Side-chain choices in a minibinder for Vibrio RecX

The target is a RecX family transcriptional regulator from Vibrio, possibly a single domain of it. The site is a mostly helical surface on which aromatic and aliphatic side chains lie among polar and charged ones.

Target sequence: MSKYNDTQIKRRIERILQRYPKATSKDVRQHLMLTVGVSYLYPYFIPFYENRLIDDSADIQRAIRTMMKKHLGFNVIAKRLSCEGYNFLQVEQALMLLQAKFEHVAQTKRCKIARFGLEQPIDEHHQSQMVMYLQKKGHRLTDIWSVLRDERFEC

Starting binder, with 67 residues and two helices: MSFEEKLIAMLEELGELSNKYMEKIIDLIKNGSKDGELYRKAVEQFIRLMKFILRQQIEGIEKFVEQ

Predicted structure:
């Protein structure tokens, strides 16, 4: 019939945090032992995020460092952080700080060089392959076209 | 590609990104909690995220147009 009672889930989270006060969102989900997905459980976590009872800051920063090392674009980084069931207030703060310092063209260039080297596309087919790859990695078309052209602004 | 063709492609990219976030919000509505307050808060958070992300895309388009 009903899979879960809303009050029961909230009380279980409370008990988990009483036993493990430093548990992250991931730790709490693991202790809940429920078969439902992150999207189903997310609303029940909101009161605990608002009351600052769950701290995901270390997990979020580790994820950002990993994705930056993979040369991912801002769009993919933001999407992945938003879909992993982290404390959303901390995700919003981390994305605001990341956005303020995010060098879109430079990150796109690192991604392009890592996959394709220094060479520029030799024809339209080659360029299309590069654009598709870079878009898939989260880079914006405007940055991709800047990287796949001479980046001197007097051009 | 011409300036106009690139601008059209960037607007299409913005639309595709918007659709991905709208689908996420719809998924939350269909599969989320029945507690009305928590449900509404969750939707509001994802709407704020969508606005934030789309603004980044729009700023990129603005810089392209200003060139």
């Amino acid at each position: 019939m009903s899979k879960y009672n809303d009050t029961q889930i909230k009380r279980r989270i409370e008990r988990i945090l009483q036993r493990y006060p430093k548990a992250t969102s991931k730790d709490v989900r693991q202790h809940l032992m429920l078969t439902v997905g992150v999207s189903y459980l997310y609303p029940y976590f909101i009161p605990f995020y608002e009351n600052r009872l769950i701290d995901d800051s270390a997990d979020i920063q580790r994820a950002i460092r990993t994705m930056m090392k993979k040369h991912l674009g801002f769009n993919v980084i933001a999407k992945r952080l938003s879909c992993e069931g982290y404390n959303f207030l901390q995700v919003e703060q981390a994305l605001m700080l990341l956005q303020a310092k995010f060098e879109h063209v430079a990150q796109t260039k690192r991604c392009k060089i890592a996959r394709f080297g220094l060479e520029q596309p030799i024809d339209e087919h080659h360029q299309s392959q590069m654009v598709m790859y870079l878009q898939k990695k989260g880079h914006r078309l405007t940055d991709i076209w800047s990287v796949l052209r001479d980046e001197r602004f007097e051009c | 590609m011409s300036f106009e063709e690139k601008l059209i492609a960037m607007l299409e990219e913005l639309g595709e990104l918007s659709n991905k976030y709208m689908e996420k919000i719809i998924d939350l509505i269909k599969n989320g909690s029945k507690d009305g307050e928590l449900y509404r808060k969750a939707v509001e958070q994802f709407i704020r995220l969508m606005k934030f992300i789309l603004r980044q895309q729009i700023e990129g388009i603005e810089k392209f147009v200003e060139q």

Every structure here is computed, and every effect on binding is a prediction drawn from the modelled interface rather than a measurement. Each design adds mutations to the working design, the best so far, and these are carried forward only if they improve on it. Mutations always refer to the binder.

Q: The starting binder's Phe46 rests on target Tyr42, while its Gln57, also in helix 2, hydrogen-bonds to target Asn75 and touches Arg140. Would the F46Y/Q57R variant bind better or worse?

A: Far worse, by prediction. The model cannot place this binder reliably, so no contacts explain the result.

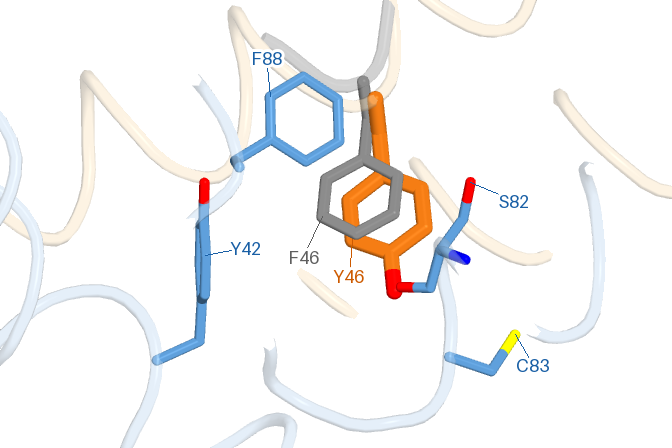
F46Y laid onto the earlier pose near target Tyr42 and Phe88, with the old side chain gray, the new one orange and target residues blue. The close-ups each come from a single predicted structure, whose polar contacts are dashed; the text goes by what most predictions agree on, which may be fewer bonds.

Q: In helix 1, Lys6 lies against target Trp145, and Glu13 hydrogen-bonds to target Gln135 and the Leu141 backbone. Following K6Q and E13I, how does the binder compare with the working design?

A: It is predicted to bind worse. Gln6 gains a hydrogen bond to target Trp145, but Ile13 merely touches target Gln135. A hydrocarbon side chain cannot replace glutamate's hydrogen bonds, which may explain the loss.

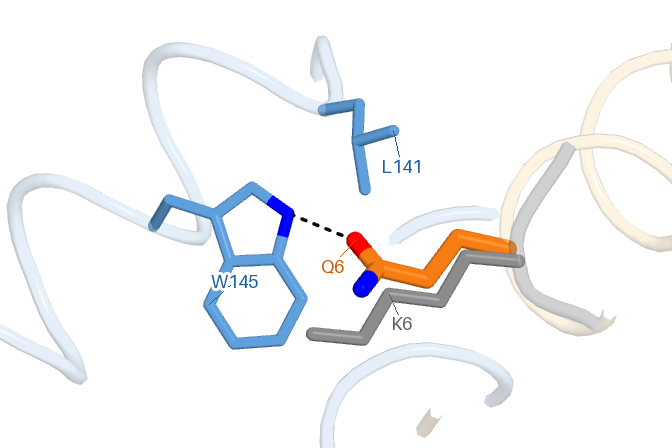
K6Q beside target Leu141 and Trp145, with the old binder laid onto the new pose.

Q: In helix 2, Ala42 touches target Tyr42, and Phe52 nestles among target Phe74, Leu95, Met96 and Gln99. What do A42W and F52Y do to affinity?

A: They lower predicted affinity. Trp42 spreads over target Ser39, Tyr42 and Pro43. Tyr52 hydrogen-bonds to target Glu92 and keeps only Met96 of the old partners, so its hydroxyl may draw the ring out of a largely nonpolar patch.

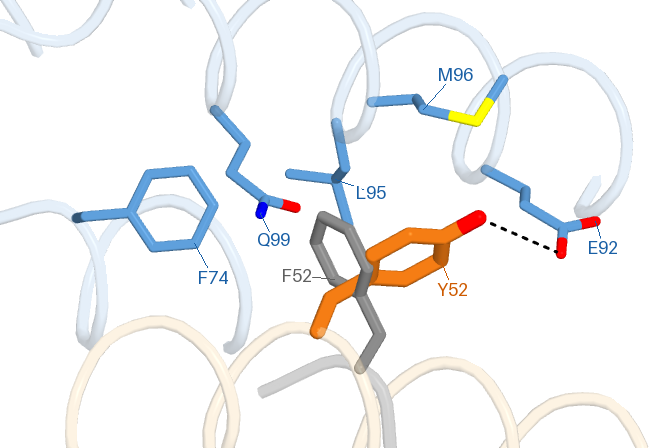
F52Y among target Phe74, Glu92, Leu95, Met96 and Gln99.

Q: Gln45 hydrogen-bonds to target Tyr42 and, like its helix 2 neighbor Leu49, touches target Phe88. What happens to binding in the Q45V/L49D variant?

A: It is predicted to stay put, so neither mutation is kept. Val45 retains only target Phe88, while Asp49 hydrogen-bonds to target Ser82. One polar contact may offset the loss of another.

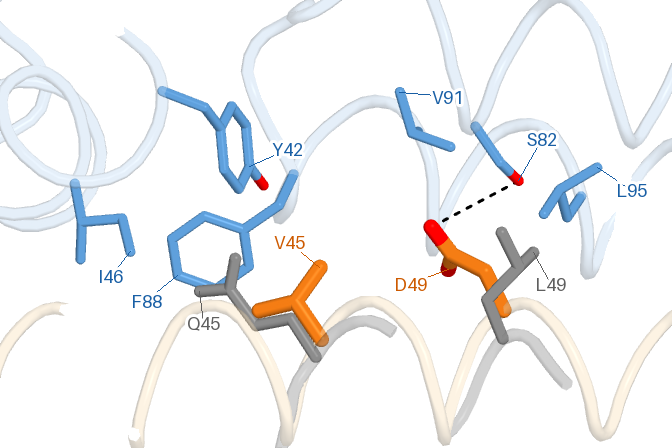
Q45V and L49D near target Tyr42, Ser82 and Phe88.

Q: Lys20 in helix 1 grazes target Lys79, and Phe46 rests on target Tyr42. Does the K20F/F46L variant gain or lose affinity?

A: It gains greatly in predicted affinity and becomes the working design. Phe20 covers target Lys79 and Cys83, and Leu46 meets target Phe88. Binder Glu16 forms a salt bridge with target Lys79, and binder Tyr21 hydrogen-bonds to target Ser82 and the Ala78 backbone. A ring probably suits the hydrocarbon stem of Lys79 better than another positive charge does, though either mutation could drive the gain.

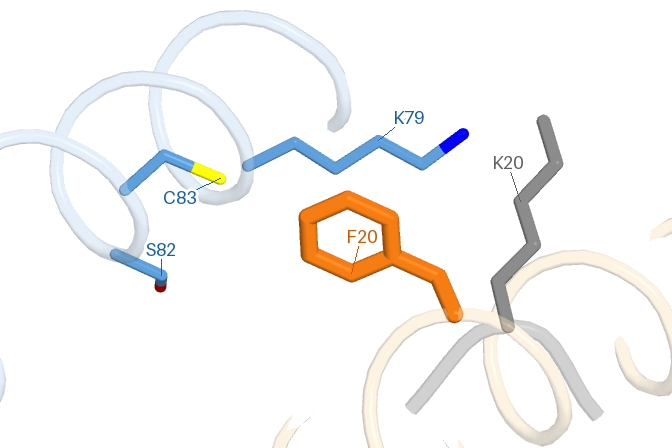
K20F beside target Lys79, Ser82 and Cys83.

Q: Met1, at the binder's tip, brushes target Trp145, while Tyr21 in helix 1 hydrogen-bonds to target Ala78 and Ser82. In which direction, if any, do M1V and Y21Q move binding?

A: Sharply downward, in the prediction. Val1 makes only glancing contacts, and Gln21 scarcely reaches target Ser82. Glutamine is polar but probably too short to stand in for tyrosine.

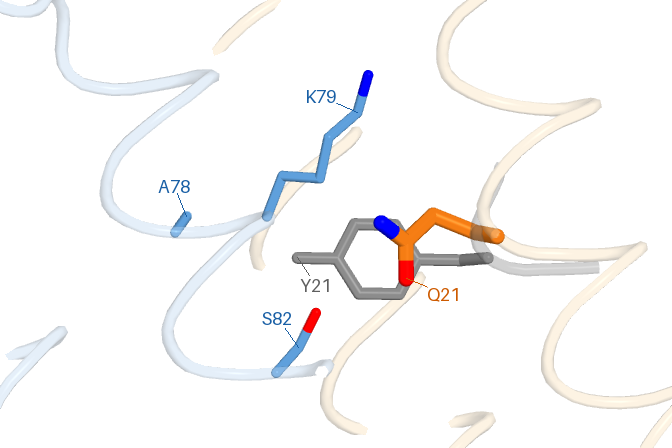
Y21Q near target Ala78, Lys79 and Ser82.

Q: Binder Tyr21 makes those same hydrogen bonds, and Leu46 touches target Phe88. Would the Y21E/L46I variant bind better or worse than the working design?

A: It is expected to bind far worse. Neither new residue keeps a lasting hold on the target. Glutamate lacks tyrosine's reach and donor hydroxyl, and isoleucine branches nearer the backbone than leucine; either difference could matter.

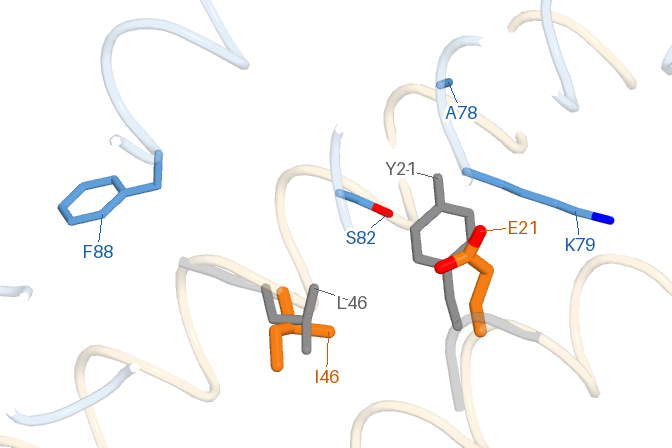
Y21E and L46I with target Ala78, Lys79, Ser82 and Phe88.

Q: Met10 in helix 1 lies against target Thr142 and Trp145, and Gln56 in helix 2 against target Gln99. Following M10A and Q56V, how does the binder compare?

A: It is predicted to bind better and becomes the working design. Ala10 hardly reaches the target, but Val56 contacts target Phe74 and Gln99, and its backbone hydrogen-bonds to target Arg140. Binder Tyr21 now bonds to the backbone of target Lys79 instead of Ala78, and binder Glu16 loses its salt bridge. The smaller side chains may together let the helices settle more favorably.

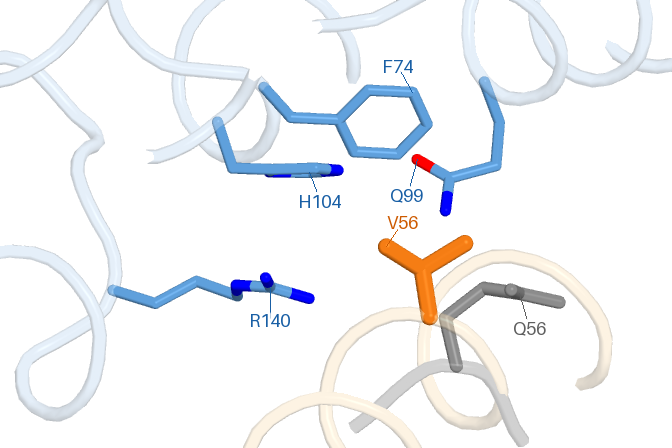
Q56V among target Phe74, Gln99, His104 and Arg140.

Q: In helix 2, Arg48 forms a salt bridge with target Glu92, and Gln57 hydrogen-bonds to target Asn75. What do R48L and Q57M do to affinity?

A: They lower computed affinity steeply. Leu48 touches target Phe88 and Met57 touches target Arg140, but both polar links are gone. Nonpolar contact apparently cannot make up for them.

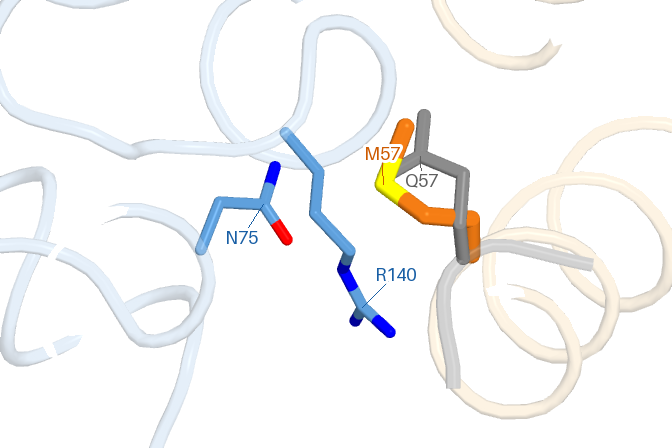
Q57M beside target Asn75 and Arg140.

Q: Leu38, early in helix 2, sits against target Pro43, Ile46 and Pro47, while Gln57 engages target Asn75 and Arg140. What happens to binding with L38F and Q57K?

A: It is predicted to fall a long way. Phe38 keeps target Ile46 and Pro47, whereas Lys57 loses the hydrogen bond and only skims its partners. A positive charge beside target Arg140 is a plausible liability.

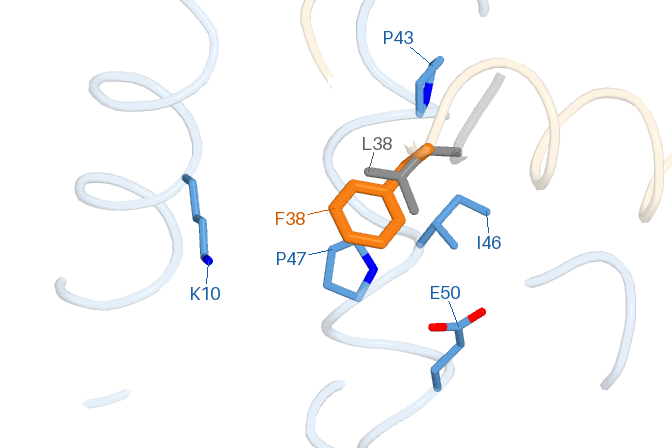
L38F near target Pro43, Ile46 and Pro47.

Q: Phe20 lies along target Lys79, and Phe52 against target Leu95, Met96 and Gln99. Does the F20Y/F52S variant gain or lose affinity?

A: It loses predicted affinity. Tyr20 still contacts target Lys79, but Ser52 offers only a hydrogen bond to target Gln99. Lost hydrophobic packing at position 52 seems the likelier cause.

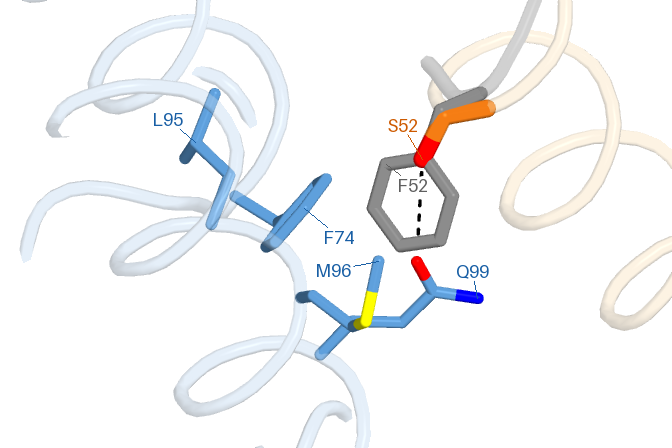
F52S among target Phe74, Leu95, Met96 and Gln99.

Q: Phe20 contacts target Lys79, and Gly60, late in helix 2, just brushes target Arg140 and Thr142. Which way, if any, do F20W and G60N shift binding?

A: No clear shift is predicted, and the working design stays. Trp20 spans target Lys79, Ser82 and Cys83, and Asn60 hydrogen-bonds to target Arg140 and Thr142. The contacts do not explain why these additions bring no gain.

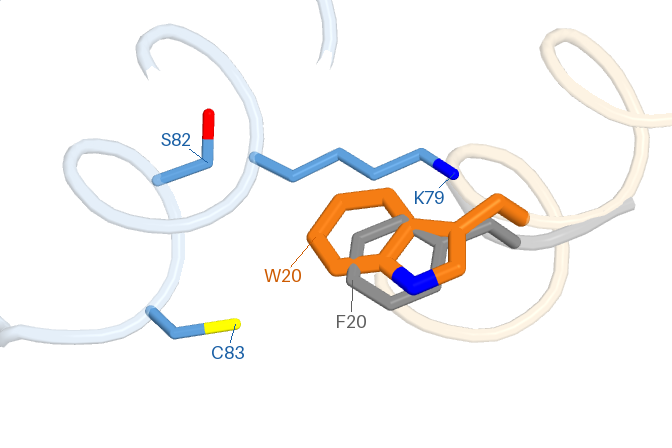
F20W beside target Lys79, Ser82 and Cys83.

Q: Glu13 hydrogen-bonds to target Gln135 and the Leu141 backbone, and Ala42 touches target Tyr42. Would the E13D/A42L variant bind better or worse?

A: Worse, by prediction. Asp13 keeps the bond to target Gln135 but misses the backbone, probably because it is one carbon shorter. Leu42 adds contact with target Ile46, yet binder Gln45 loses its hydrogen bond to target Tyr42, which suggests crowding.

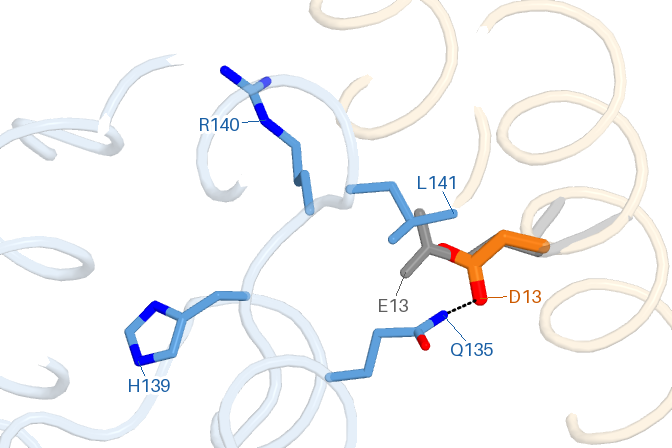
E13D near target Gln135, Arg140 and Leu141.

Q: Binder Glu13 makes those same bonds, and Tyr21 hydrogen-bonds to the backbone of target Lys79. Following E13L and Y21F, how does the binder compare with the working design?

A: Its modelled binding is far worse. Both new side chains only graze the target. Each roughly preserves size while removing hydrogen-bonding oxygens, so filling the space appears insufficient at one or both positions.

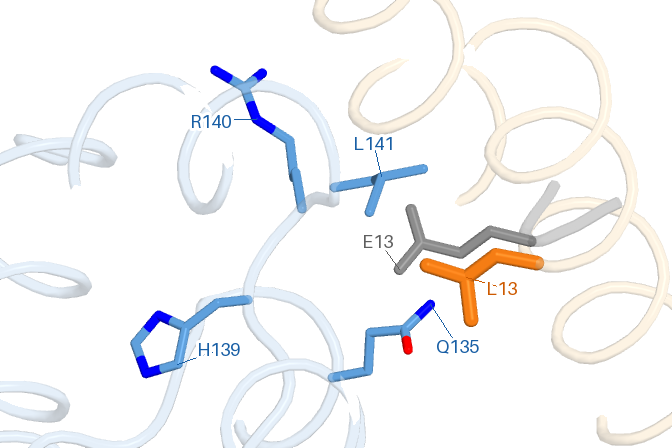
E13L near target Gln135, Arg140 and Leu141.

Q: Ala42 meets target Tyr42, and Phe64, near the end of helix 2, rests on target Thr142 and Trp145. What do A42V and F64M do to affinity?

A: They lower predicted affinity. Val42 adds target Pro43 and Ile46, and Met64 keeps both partners, so the contacts offer no clear reason. Valine's weaker helix preference or the loss of an aromatic ring could contribute.

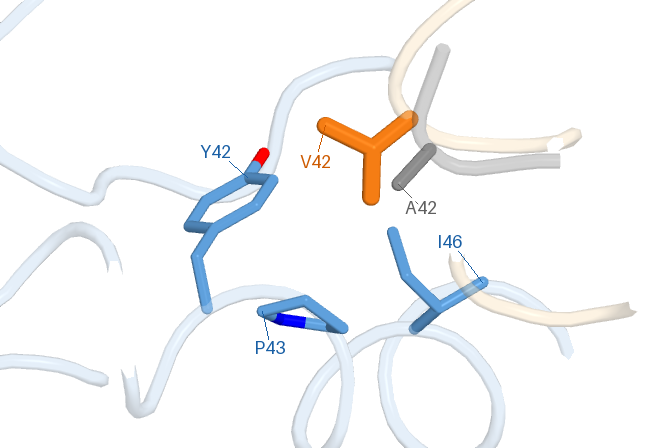
A42V beside target Tyr42, Pro43 and Ile46.

Q: Ala42 touches target Tyr42, to which binder Gln45 hydrogen-bonds while contacting target Phe88 and Leu89. What happens to binding with A42Y and Q45F?

A: It is expected to go down. The binder's new tyrosine lies against target Tyr42 and Ile46, while Phe45 keeps only target Phe88. Q45V also gave up this hydrogen bond, in a design that held level, so added bulk may be the greater problem.

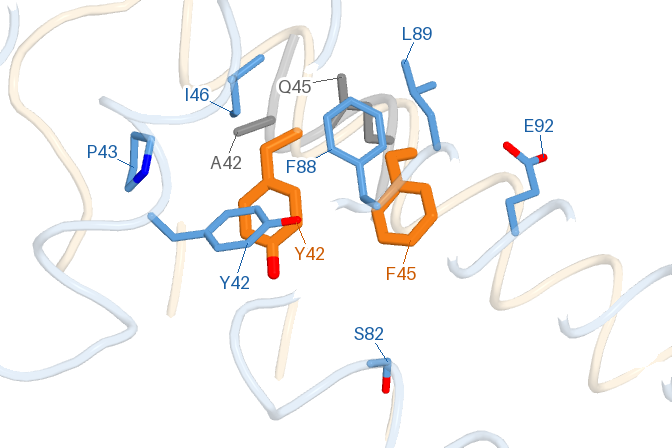
Q45F and A42Y near target Tyr42, Ile46, Phe88 and Leu89.

Q: Leu38 contacts target Pro43, Ile46 and Pro47, and the binder's terminal Gln67 hydrogen-bonds to target Arg149. Does the L38W/Q67E variant gain or lose affinity?

A: Neither; predicted affinity is conserved, and the working design stays. Trp38 covers the same patch, while Glu67 has no persistent partner. Position 38 seems to have room for a large ring, and the terminal bond may be worth little.

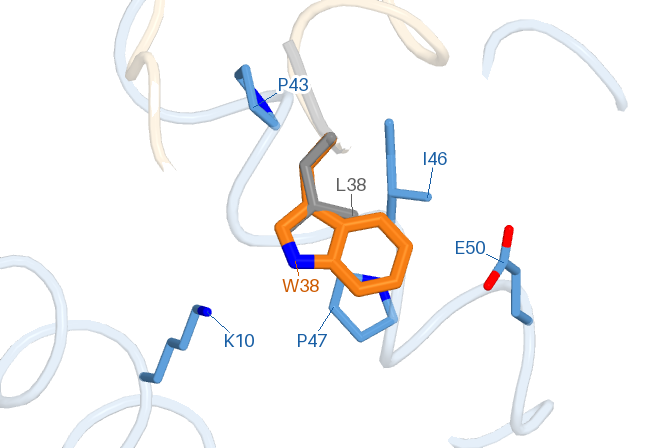
L38W near target Pro43, Ile46 and Pro47.

Q: Glu13 bonds to target Gln135 and Leu141, and Val56 sits against target Phe74 and Gln99. In which direction, if any, do E13M and V56W move binding?

A: Steeply downward, as computed. Met13 touches target Gln135 without hydrogen bonding. Trp56 reaches further, to target Asn75 and His104, but loses its backbone bond to target Arg140. The broader contact probably cannot repay the lost hydrogen bonds.

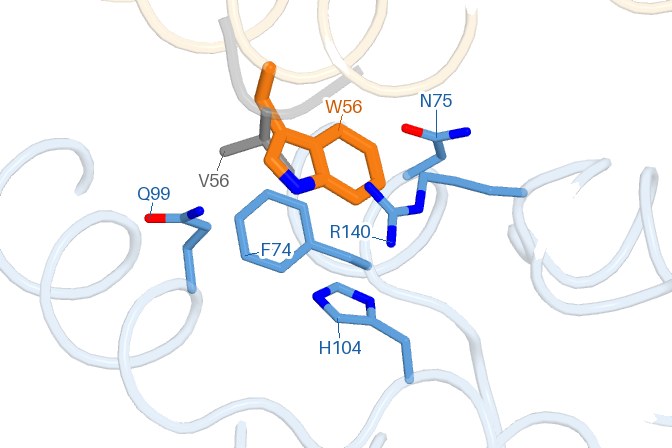
V56W among target Phe74, Asn75, Gln99, His104 and Arg140.

Q: Neither Ile25 in helix 1 nor Ile47 in helix 2 consistently touches the target. Would the I25L/I47L variant bind better or worse?

A: About the same, by prediction, so neither mutation is kept. Both leucines also stay off the interface, where such conservative swaps probably matter little.

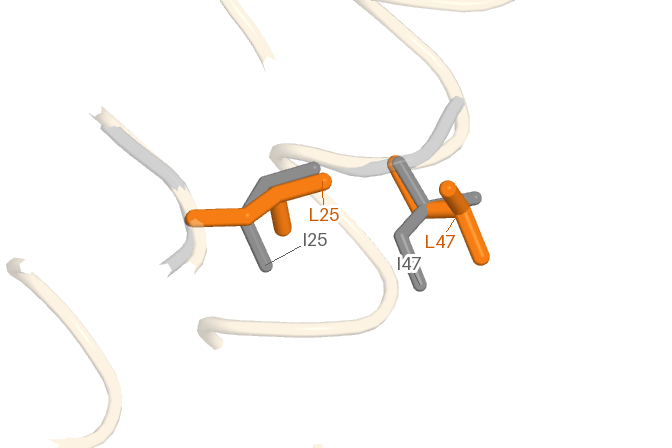
I25L and I47L, with no target residue close enough to be drawn.

The best design overall carries M10A, K20F, F46L and Q56V, and it is predicted to bind far better than the starting binder, with a confidently modelled interface.

Final sequence: MSFEEKLIAALEELGELSNFYMEKIIDLIKNGSKDGELYRKAVEQLIRLMKFILRVQIEGIEKFVEQ

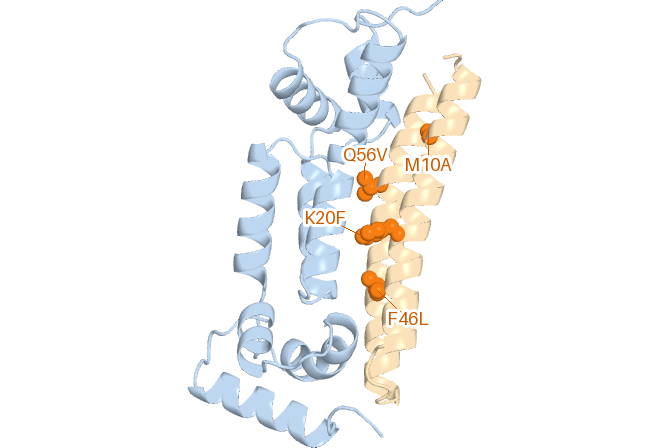
The final complex, with the target pale blue, the binder pale orange and side chains that differ from the start as orange spheres.

Because the mutations come in pairs, each position's preference is an inference. On binder helix 1, the predictions favor Glu13, long enough to hydrogen-bond to both target Gln135 and the Leu141 backbone. They also favor an aromatic ring at position 20 against target Lys79, and a tyrosine at 21 to hydrogen-bond with the target backbone nearby.

On binder helix 2, they favor a hydrophobic residue at 38, a small alanine at 42 facing target Tyr42, leucine at 46 against target Phe88, phenylalanine at 52 on target Leu95 and Met96, and a compact valine at 56 beside target Phe74. Binder Arg48 and Gln57 supply polar links to target Glu92 and Asn75.

The predictions disfavor stripping hydrogen bonds from binder positions 13, 21 and 57, placing a positive charge at 57, enlarging 42, adding a hydroxyl at 52 or putting a bulky ring at 56. Extra contacts alone are a poor guide to predicted affinity, since several designs add them and gain nothing.